# Side-chain replacements in a nanobody against a DUF7674 protein

The target was a DUF7674 domain-containing protein from Pseudomonadota.

Target sequence: MSAWRRKAIEAAPELSQTIQRSCSAMAAWIELRFSFKQAVKRGDMQQSRRILDYARYCLAAPSAEINTAVVFGFIEHLAEDDVVRSQLPKLISARELKDWRTIMLNHAGEEEIEKLEAALRLK

Starting nanobody binder, numbered sequentially: QVQLVESGGGLVQAGGSLRLSCAASGFTTPDYVMAWFRRAPGKEREFVAAILSGDDTTFYTDSVKGRFTISRDHAKNTVSLQMNSLRPEDTAVYYCAALLISKDDGGPKAQLYWGQGTRVTVSA

Here is the predicted structure of the unmutated complex.
């Protein structure tokens, strides 16, 4: 079992079978994105933070394939859902929003990102 | 300024082939991932294929594996998507994307750039 797959399972053990069956890191991140959205919507902040911490690990990894998978499969979509977006101030930092801004604008409008920036500044 | 310009879209019959091209300019480094995305009518934009910087490693969404091939011409600074065995469900606006990751002070940063798209229509 590859390193990225082992760490994904550690981050989301309830998805172990799904992650083991995934043909690529990109395919796994699509499933993790759905699980993250559901965790945030039901108020499961522990699982939300575990998945997000794994995303941080993937973005920092030396592999361009792993970086690409987490950006296109997960980070790009972080602010697209209204409910999930409203909870992001509890989950990400102002520095992360600044660093991820151009990625997140793909699925969220400028106005919504500006509101998020303002919310993070008040924290 | 970074610019991505797609070309090669058009109308094609099911079973046919089409080659898309994307010219990249304005980057200060050659170290960027190139990708293709598509948006079908009424749907969200979805990932199609990517080619990594350096070793030109490729990967694809499952529905296009074996039919689509992404490639890069380093001399022309272009990326191409060869689309074979086209199906009506491949009908979409196809977007070229570039991803630049910088791992400098304060951790990793990612910048994502998009072209304006090229339309592909596959008729039954």
């Amino acid at each position: 079992m590859s390193a990225w797959r082992r760490k994904a399972i550690e981050a989301a053990p309830e998805l172990s079978q799904t992650i083991q069956r995934s043909c690529s890191a990109m395919a796994a991140w699509i499933e993790l994105r759905f699980s993250f959205k559901q965790a945030v919507k039901r108020g499961d902040m522990q699982q939300s933070r575990r998945i997000l911490d794994y995303a941080r690990y993937c973005l920092a990894a030396p592999s361009a394939e792993i970086n690409t998978a987490v950006v296109f499969g997960f980070i790009e979509h972080l602010a697209e859902d209204d409910v999930v977006r409203s909870q992001l101030p509890k989950l990400i930092s102002a520095r992360e929003l600044k660093d991820w801004r151009t990625i997140m604008l793909n699925h969220a409008g400028e106005e919504e990102i500006e509101k998020l920036e303002a919310a993070l500044r008040l924290k | 300024q970074v610019q991505l310009v797609e070309s090669g879209g058009g109308l094609v019959q099911a079973g046919g082939s089409l080659r898309l091209s994307c010219a990249a300019s304005g980057f200060t480094t050659p170290d960027y991932v190139m990708a293709w995305f598509r948006r079908a009518p009424g749907k969200e934009r979805e990932f199609v294929a990517a080619i990594l910087s350096g070793d030109d490693t490729t990967f694809y969404t499952d529905s296009v594996k074996g039919r689509f091939t992404i490639s890069r011409d380093h001399a022309k600074n272009t990326v191409s998507l060869q689309m074979n065995s086209l199906r009506p469900e491949d009908t979409a606006v196809y977007y070229c994307a570039a991803l630049l990751i910088s791992k400098d002070d304060g951790g990793p940063k990612a910048q994502l750039y998009w072209g304006q798209g090229t339309r592909v229509t596959v008729s039954a």

All structures and effects on binding were computed, not measured.

## CDR3 and the target's helices

The first variant changed binder proline 108 to valine, lysine 109 to alanine and leucine 112 to asparagine. It improved predicted binding and became the parent sequence, the basis for further replacements. Val108 added a backbone hydrogen bond to target Trp100, plausibly because valine has the amide hydrogen that proline lacks. Asn112 exchanged a backbone hydrogen bond to target Thr102 for bonds to Glu76 and Asn106. No single replacement could be credited.

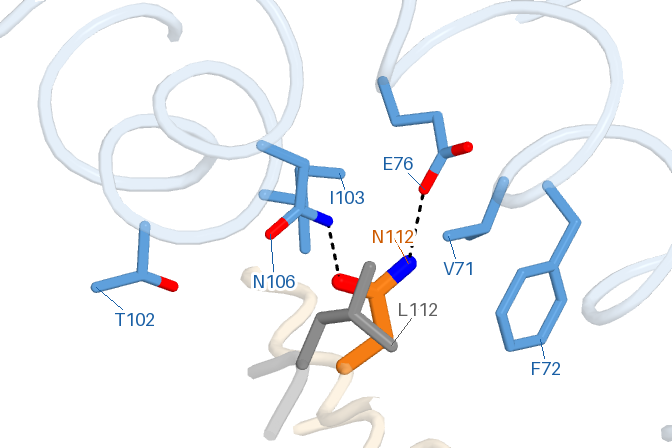
Leucine 112 (gray) to asparagine (orange), with target residues including Phe72, Glu76 and Asn106 in blue. These views use one predicted model apiece and draw its polar contacts as dashes; the text counts only contacts that most of the models share.

When binder leucine 99 was changed to glycine, predicted binding fell sharply. No reliable complex was modelled. Leucine had rested against target Thr68, Val71 and Phe72, so glycine probably left this largely hydrophobic patch uncovered.

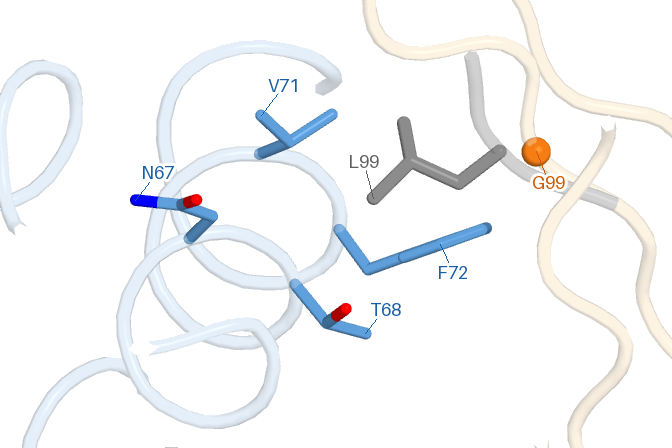
Leucine 99 to glycine, with target Thr68, Val71 and Phe72.

The variant changing binder leucine 99 to histidine, glycine 107 to tyrosine and asparagine 112 to arginine was dropped, with far weaker predicted binding. Its placement was uncertain. Polar histidine beside target Val71 and Phe72 was one possible cause, and charged arginine beside Phe72 and Ile103 another.

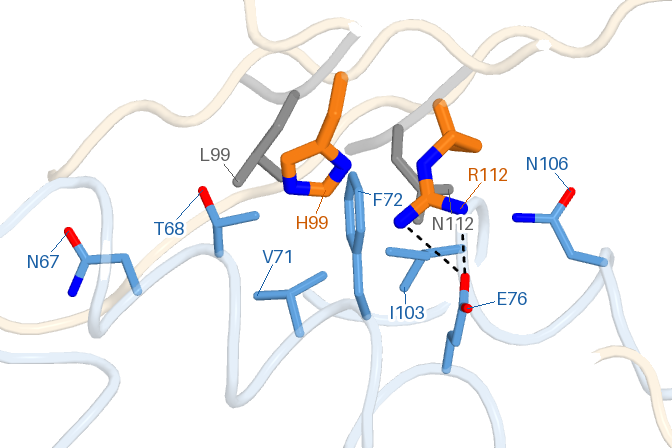
Asparagine 112 to arginine and leucine 99 to histidine, with target Val71, Phe72 and Ile103.

Against the parent sequence, changing binder valine 33 to isoleucine and alanine 110 to leucine won on predicted affinity, and both were carried forward. Ala110 had packed only against target Ile103, whereas leucine also reached Leu59, Val71, Ile75 and Trp100. Filling this hydrophobic pocket was the likelier explanation, since position 33 still only grazed target Ala64 and Thr68, but neither replacement was tested alone.

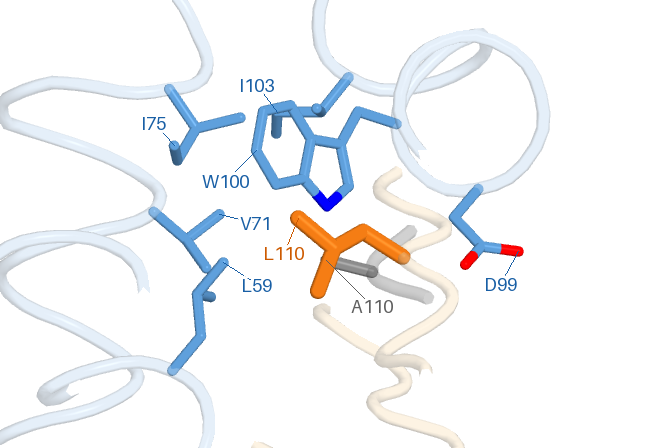
Alanine 110 to leucine, with target Leu59, Val71, Ile75, Trp100 and Ile103.

Changing binder leucine 99 to glycine and glycine 107 to glutamine was a large predicted regression. No dependable binding arrangement emerged. Removing the leucine that covered target Val71 and Phe72 had already done this alone, and glutamine offered no rescue.

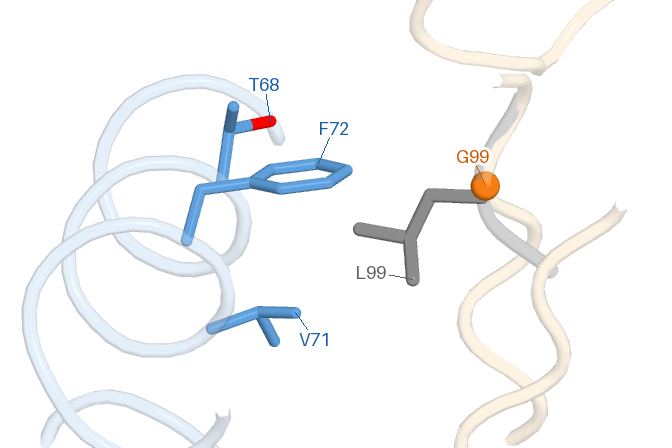
Leucine 99 to glycine, with target Thr68, Val71 and Phe72.

## Around target Phe72 and Ile103

When binder phenylalanine 59 was changed to serine, leucine 99 to isoleucine and leucine 110 to isoleucine, predicted binding went down. Ser59 lost contact with target Glu65, Ile99 with target Val71, and Ile110 with target Leu59 and Ile75. Isoleucine branches nearer the backbone than leucine and may have fitted less well, although the three effects were not separated.

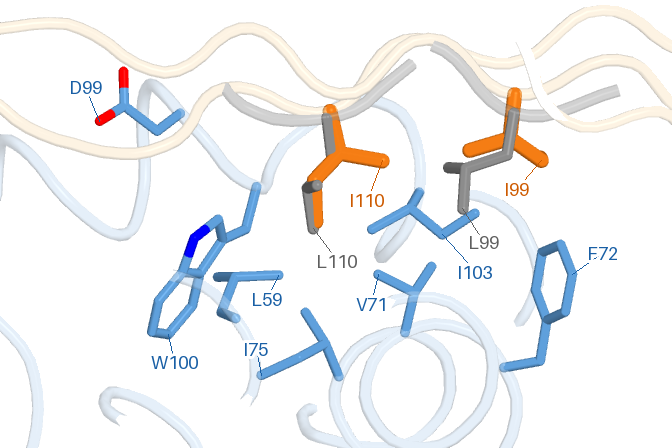
Leucines 110 and 99 to isoleucine, with target Leu59, Val71, Phe72 and Ile75.

The variant changing binder alanine 97 to histidine brought no clear predicted gain or loss and was not kept. Histidine lay against target Phe72, which alanine had only brushed. Contacts with target Asn67 and Leu59 were lost elsewhere, perhaps offsetting the added packing.

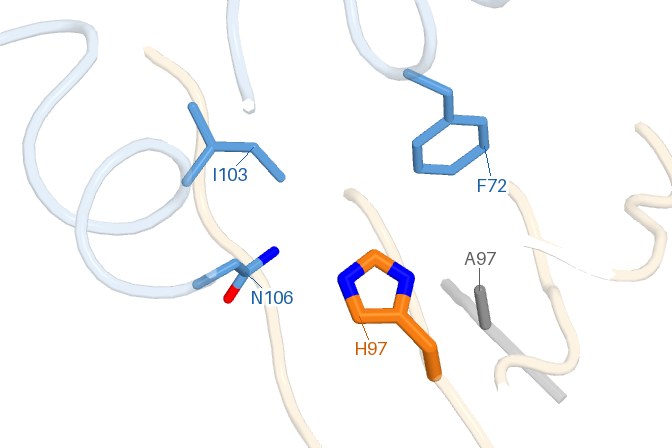
Alanine 97 to histidine, with target Phe72, Ile103 and Asn106.

Against the parent sequence, binder leucine 99 to tryptophan lost on predicted affinity. The larger side chain kept target Val71 and Phe72 and added Asn67 and Thr68, but binder Leu110 lost target Leu59 and Ile75. Extra bulk apparently disturbed the neighbouring pocket.

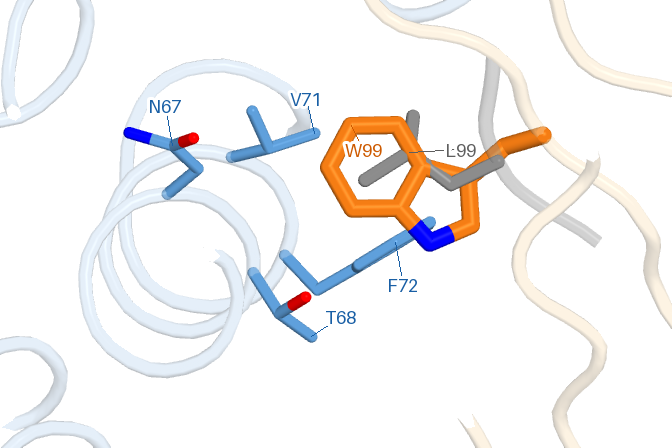
Leucine 99 to tryptophan, with target Asn67, Thr68, Val71 and Phe72.

Reverting binder asparagine 112 to leucine improved predicted binding and gave the new parent sequence. The position gave up target Phe72 and its hydrogen bond to Asn106, kept Ile103 and regained the backbone bond to Thr102. A nonpolar side chain seemed better suited here, suggesting that the first variant had advanced despite its asparagine.

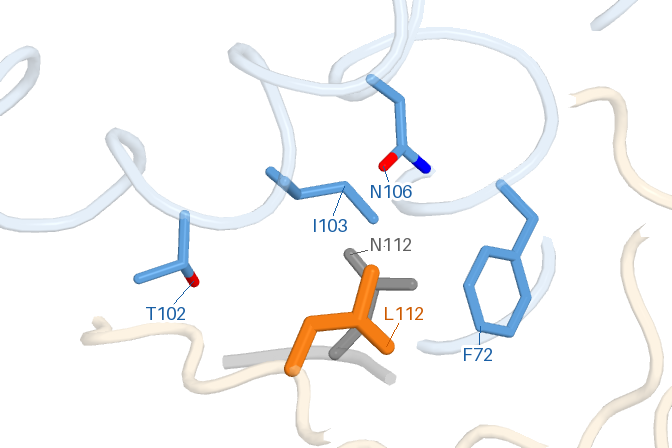
Asparagine 112 to leucine, with target Thr102, Ile103 and Asn106.

## The CDR2 and CDR3 contact surfaces

When binder leucine 52 was changed to valine, alanine 109 to proline and leucine 112 to valine, predicted binding stayed about level, and the parent sequence stood. Val52 lost most of leucine's contact with target Ala64, Glu65 and Thr68, while Pro109 still met target Asp99. Val112 traded the bond to target Thr102 for packing against Phe72. A new salt bridge between binder Arg45 and target Glu76 may have helped compensate.

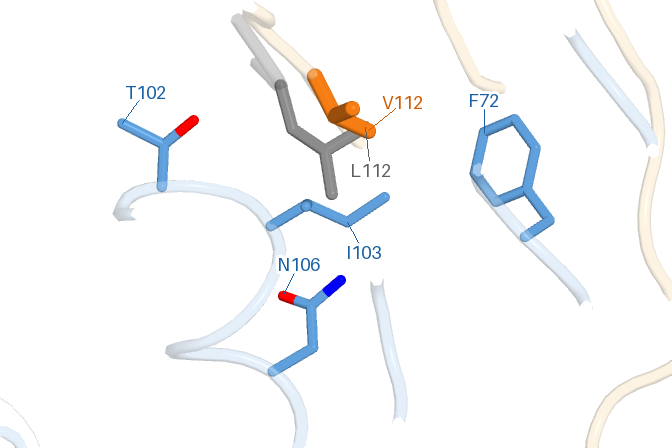
Leucine 112 to valine, with target Phe72, Thr102 and Ile103.

The variant changing binder leucine 99 to arginine, glycine 106 to aspartate and leucine 112 to isoleucine was discarded, with much poorer predicted binding. It could not be placed reliably. Burying arginine's charge against target Val71 and Phe72 was a plausible but unisolated cause.

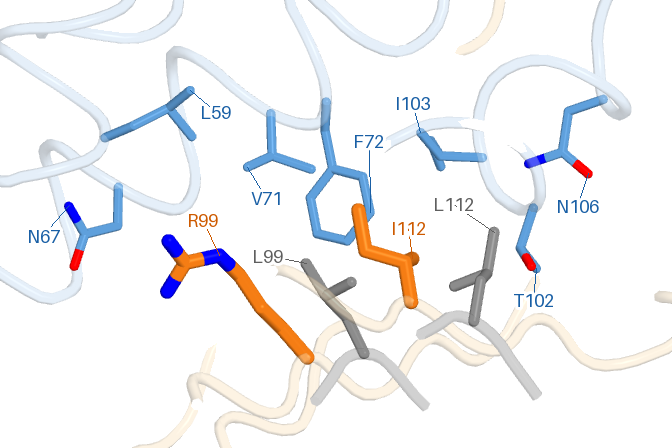
Leucine 99 to arginine and leucine 112 to isoleucine, with target Val71, Phe72 and Ile103.

Against the parent sequence, changing binder leucine 52 to threonine, aspartate 104 to serine and glycine 107 to arginine won on predicted affinity, and all three were kept. Thr52 retained only target Ala64, and Ser104 lost aspartate's salt bridge to target Arg95. Where glycine had made little contact, Arg107 formed a salt bridge with target Asp99 and lay against Arg95 despite their like charges. These gains may have outweighed the losses.

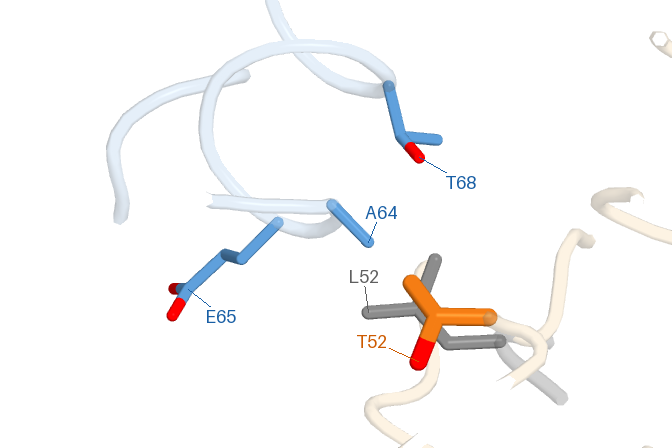
Leucine 52 to threonine, with target Ala64, Glu65 and Thr68.

Changing binder leucine 112 to asparagine in this background was a large predicted regression. Asparagine kept the backbone bond to target Thr102 and added a hydrogen bond to Asn106, but lost packing against Thr102. Other binder residues lost contacts with target Thr68, Phe72 and Glu76, suggesting that leucine helped seat the wider interface.

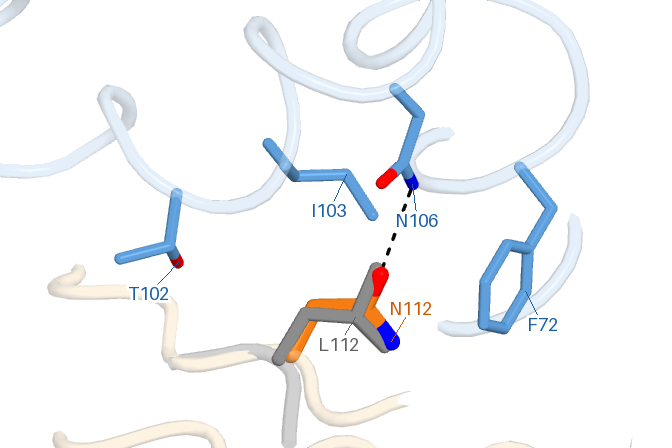
Leucine 112 to asparagine, with target Thr102, Ile103 and Asn106.

When binder phenylalanine 59 was changed to lysine and leucine 110 to tyrosine, predicted binding dropped steeply. No trustworthy complex resulted. Lysine removed the ring that had covered target Met26, Glu65 and Thr68, while tyrosine may have overfilled the pocket beside target Trp100. Either could have been responsible.

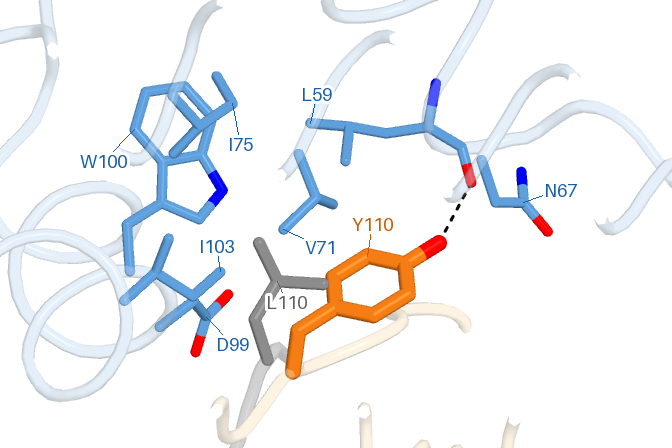
Leucine 110 to tyrosine, with target Leu59, Val71, Trp100 and Ile103.

The variant changing binder alanine 50 to tyrosine, phenylalanine 59 to tyrosine and lysine 103 to glycine was rejected, with weaker predicted binding. Tyr50 extended from target Phe72 to Met26 and Thr68, but Tyr59 kept only target Met26. Gly103 lost lysine's hydrogen bonds to target Asn67 and the backbone of Leu59 and Ala61, possibly releasing an anchor for CDR3.

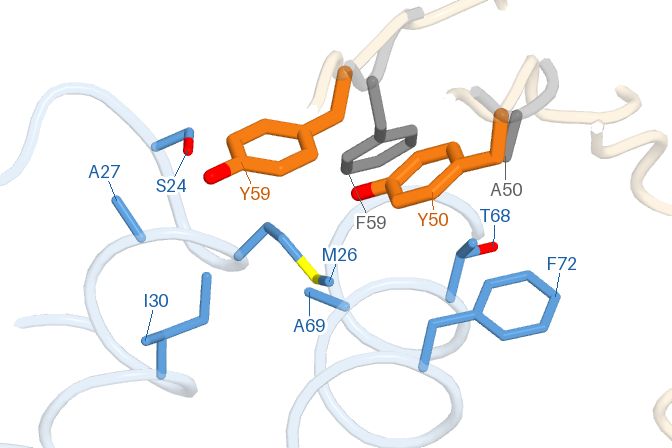
Phenylalanine 59 and alanine 50 to tyrosine, with target Met26, Thr68 and Phe72.

## Around target Ala60, Ala64 and Asp99

Against the parent sequence, changing binder threonine 52 to valine and glutamine 111 to leucine lost on predicted affinity. Position 52 still met target Ala64, and position 111 still skimmed target Thr102. Binder Lys103 and Val108 lost packing against target Ala60, but the contacts gave no clear explanation.

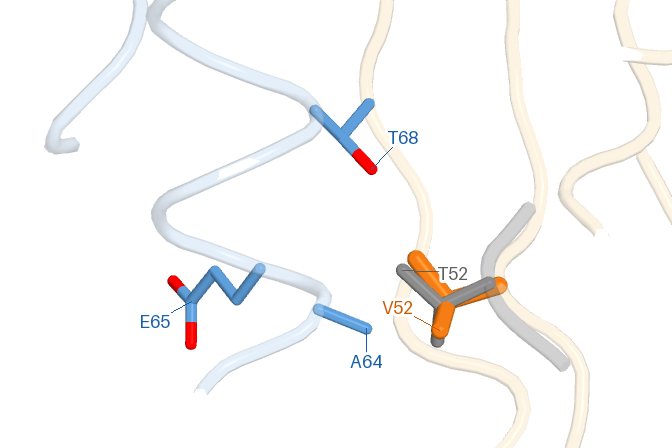
Threonine 52 to valine, with target Ala64, Glu65 and Thr68.

Changing binder isoleucine 33 to leucine, arginine 107 to aspartate and alanine 109 to glutamine was a large predicted setback. Leu33 added target Phe72, and Gln109 kept contact with target Asp99. Asp107 formed a salt bridge with target Arg95 but placed negative charge beside Asp99, arginine's former partner. That repulsion may have contributed.

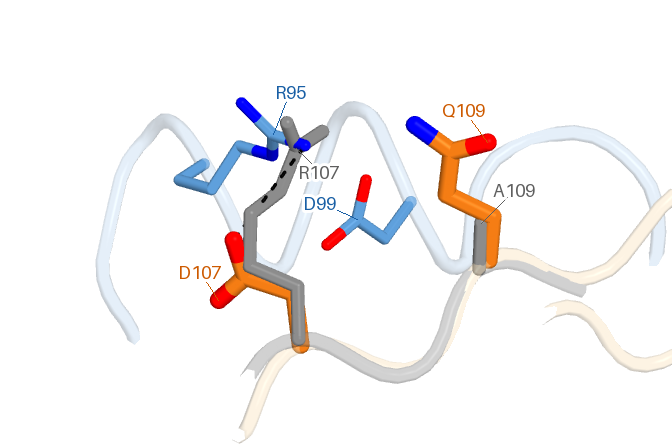
Arginine 107 to aspartate and alanine 109 to glutamine, with target Arg95 and Asp99.

When binder isoleucine 33 was changed to glutamine and valine 108 to arginine, predicted binding fell markedly. Gln33 lost close packing against target Thr68. Arg108 added hydrogen bonds to the backbone of target Leu59 and Ala60, while binder Lys103 lost its own bonds to that stretch, suggesting competition between the two positive side chains.

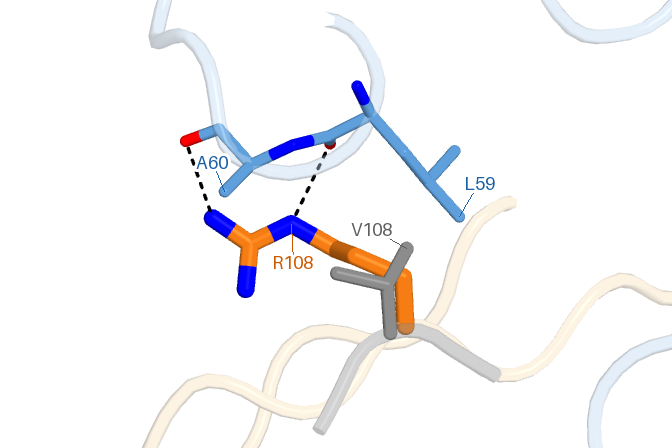
Valine 108 to arginine, with target Leu59 and Ala60.

## The whole interface

The best design carried valine 33 to isoleucine, leucine 52 to threonine, aspartate 104 to serine, glycine 107 to arginine, proline 108 to valine, lysine 109 to alanine and alanine 110 to leucine. Its interface was modelled with confidence, and it was predicted to bind far better than the starting nanobody.

Final sequence: QVQLVESGGGLVQAGGSLRLSCAASGFTTPDYIMAWFRRAPGKEREFVAAITSGDDTTFYTDSVKGRFTISRDHAKNTVSLQMNSLRPEDTAVYYCAALLISKSDGRVALQLYWGQGTRVTVSA

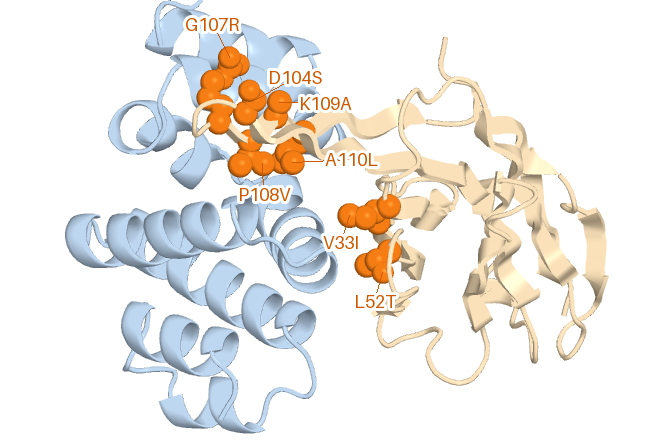
The final complex, with the target pale blue, the binder pale orange and side chains that differ from the start as orange spheres.

The predictions favored a hydrophobic core of three binder leucines: Leu99 on target Val71 and Phe72, Leu110 among target Leu59, Val71, Trp100 and Ile103, and Leu112 on target Thr102 and Ile103. Single replacements supported the choices at 99 and 112, while the other preferences were inferred from combined changes.

Around that core, the favored binder had phenylalanine at 59 against target Met26 and Thr68, and lysine at 103 bonding to target Asn67 and nearby backbone. It also had a positive side chain at 107 facing target Asp99, and a compact nonpolar residue at 108 with its backbone free to bond to target Trp100.

The predictions disfavored glycine or tryptophan at binder position 99, where every variant that gave up leucine fared worse, and asparagine at 112. More tentatively, they argued against tyrosine at 110, aspartate at 107 and arginine at 108. They favored preserving the existing packing over adding a hydrogen bond or a larger ring at its expense.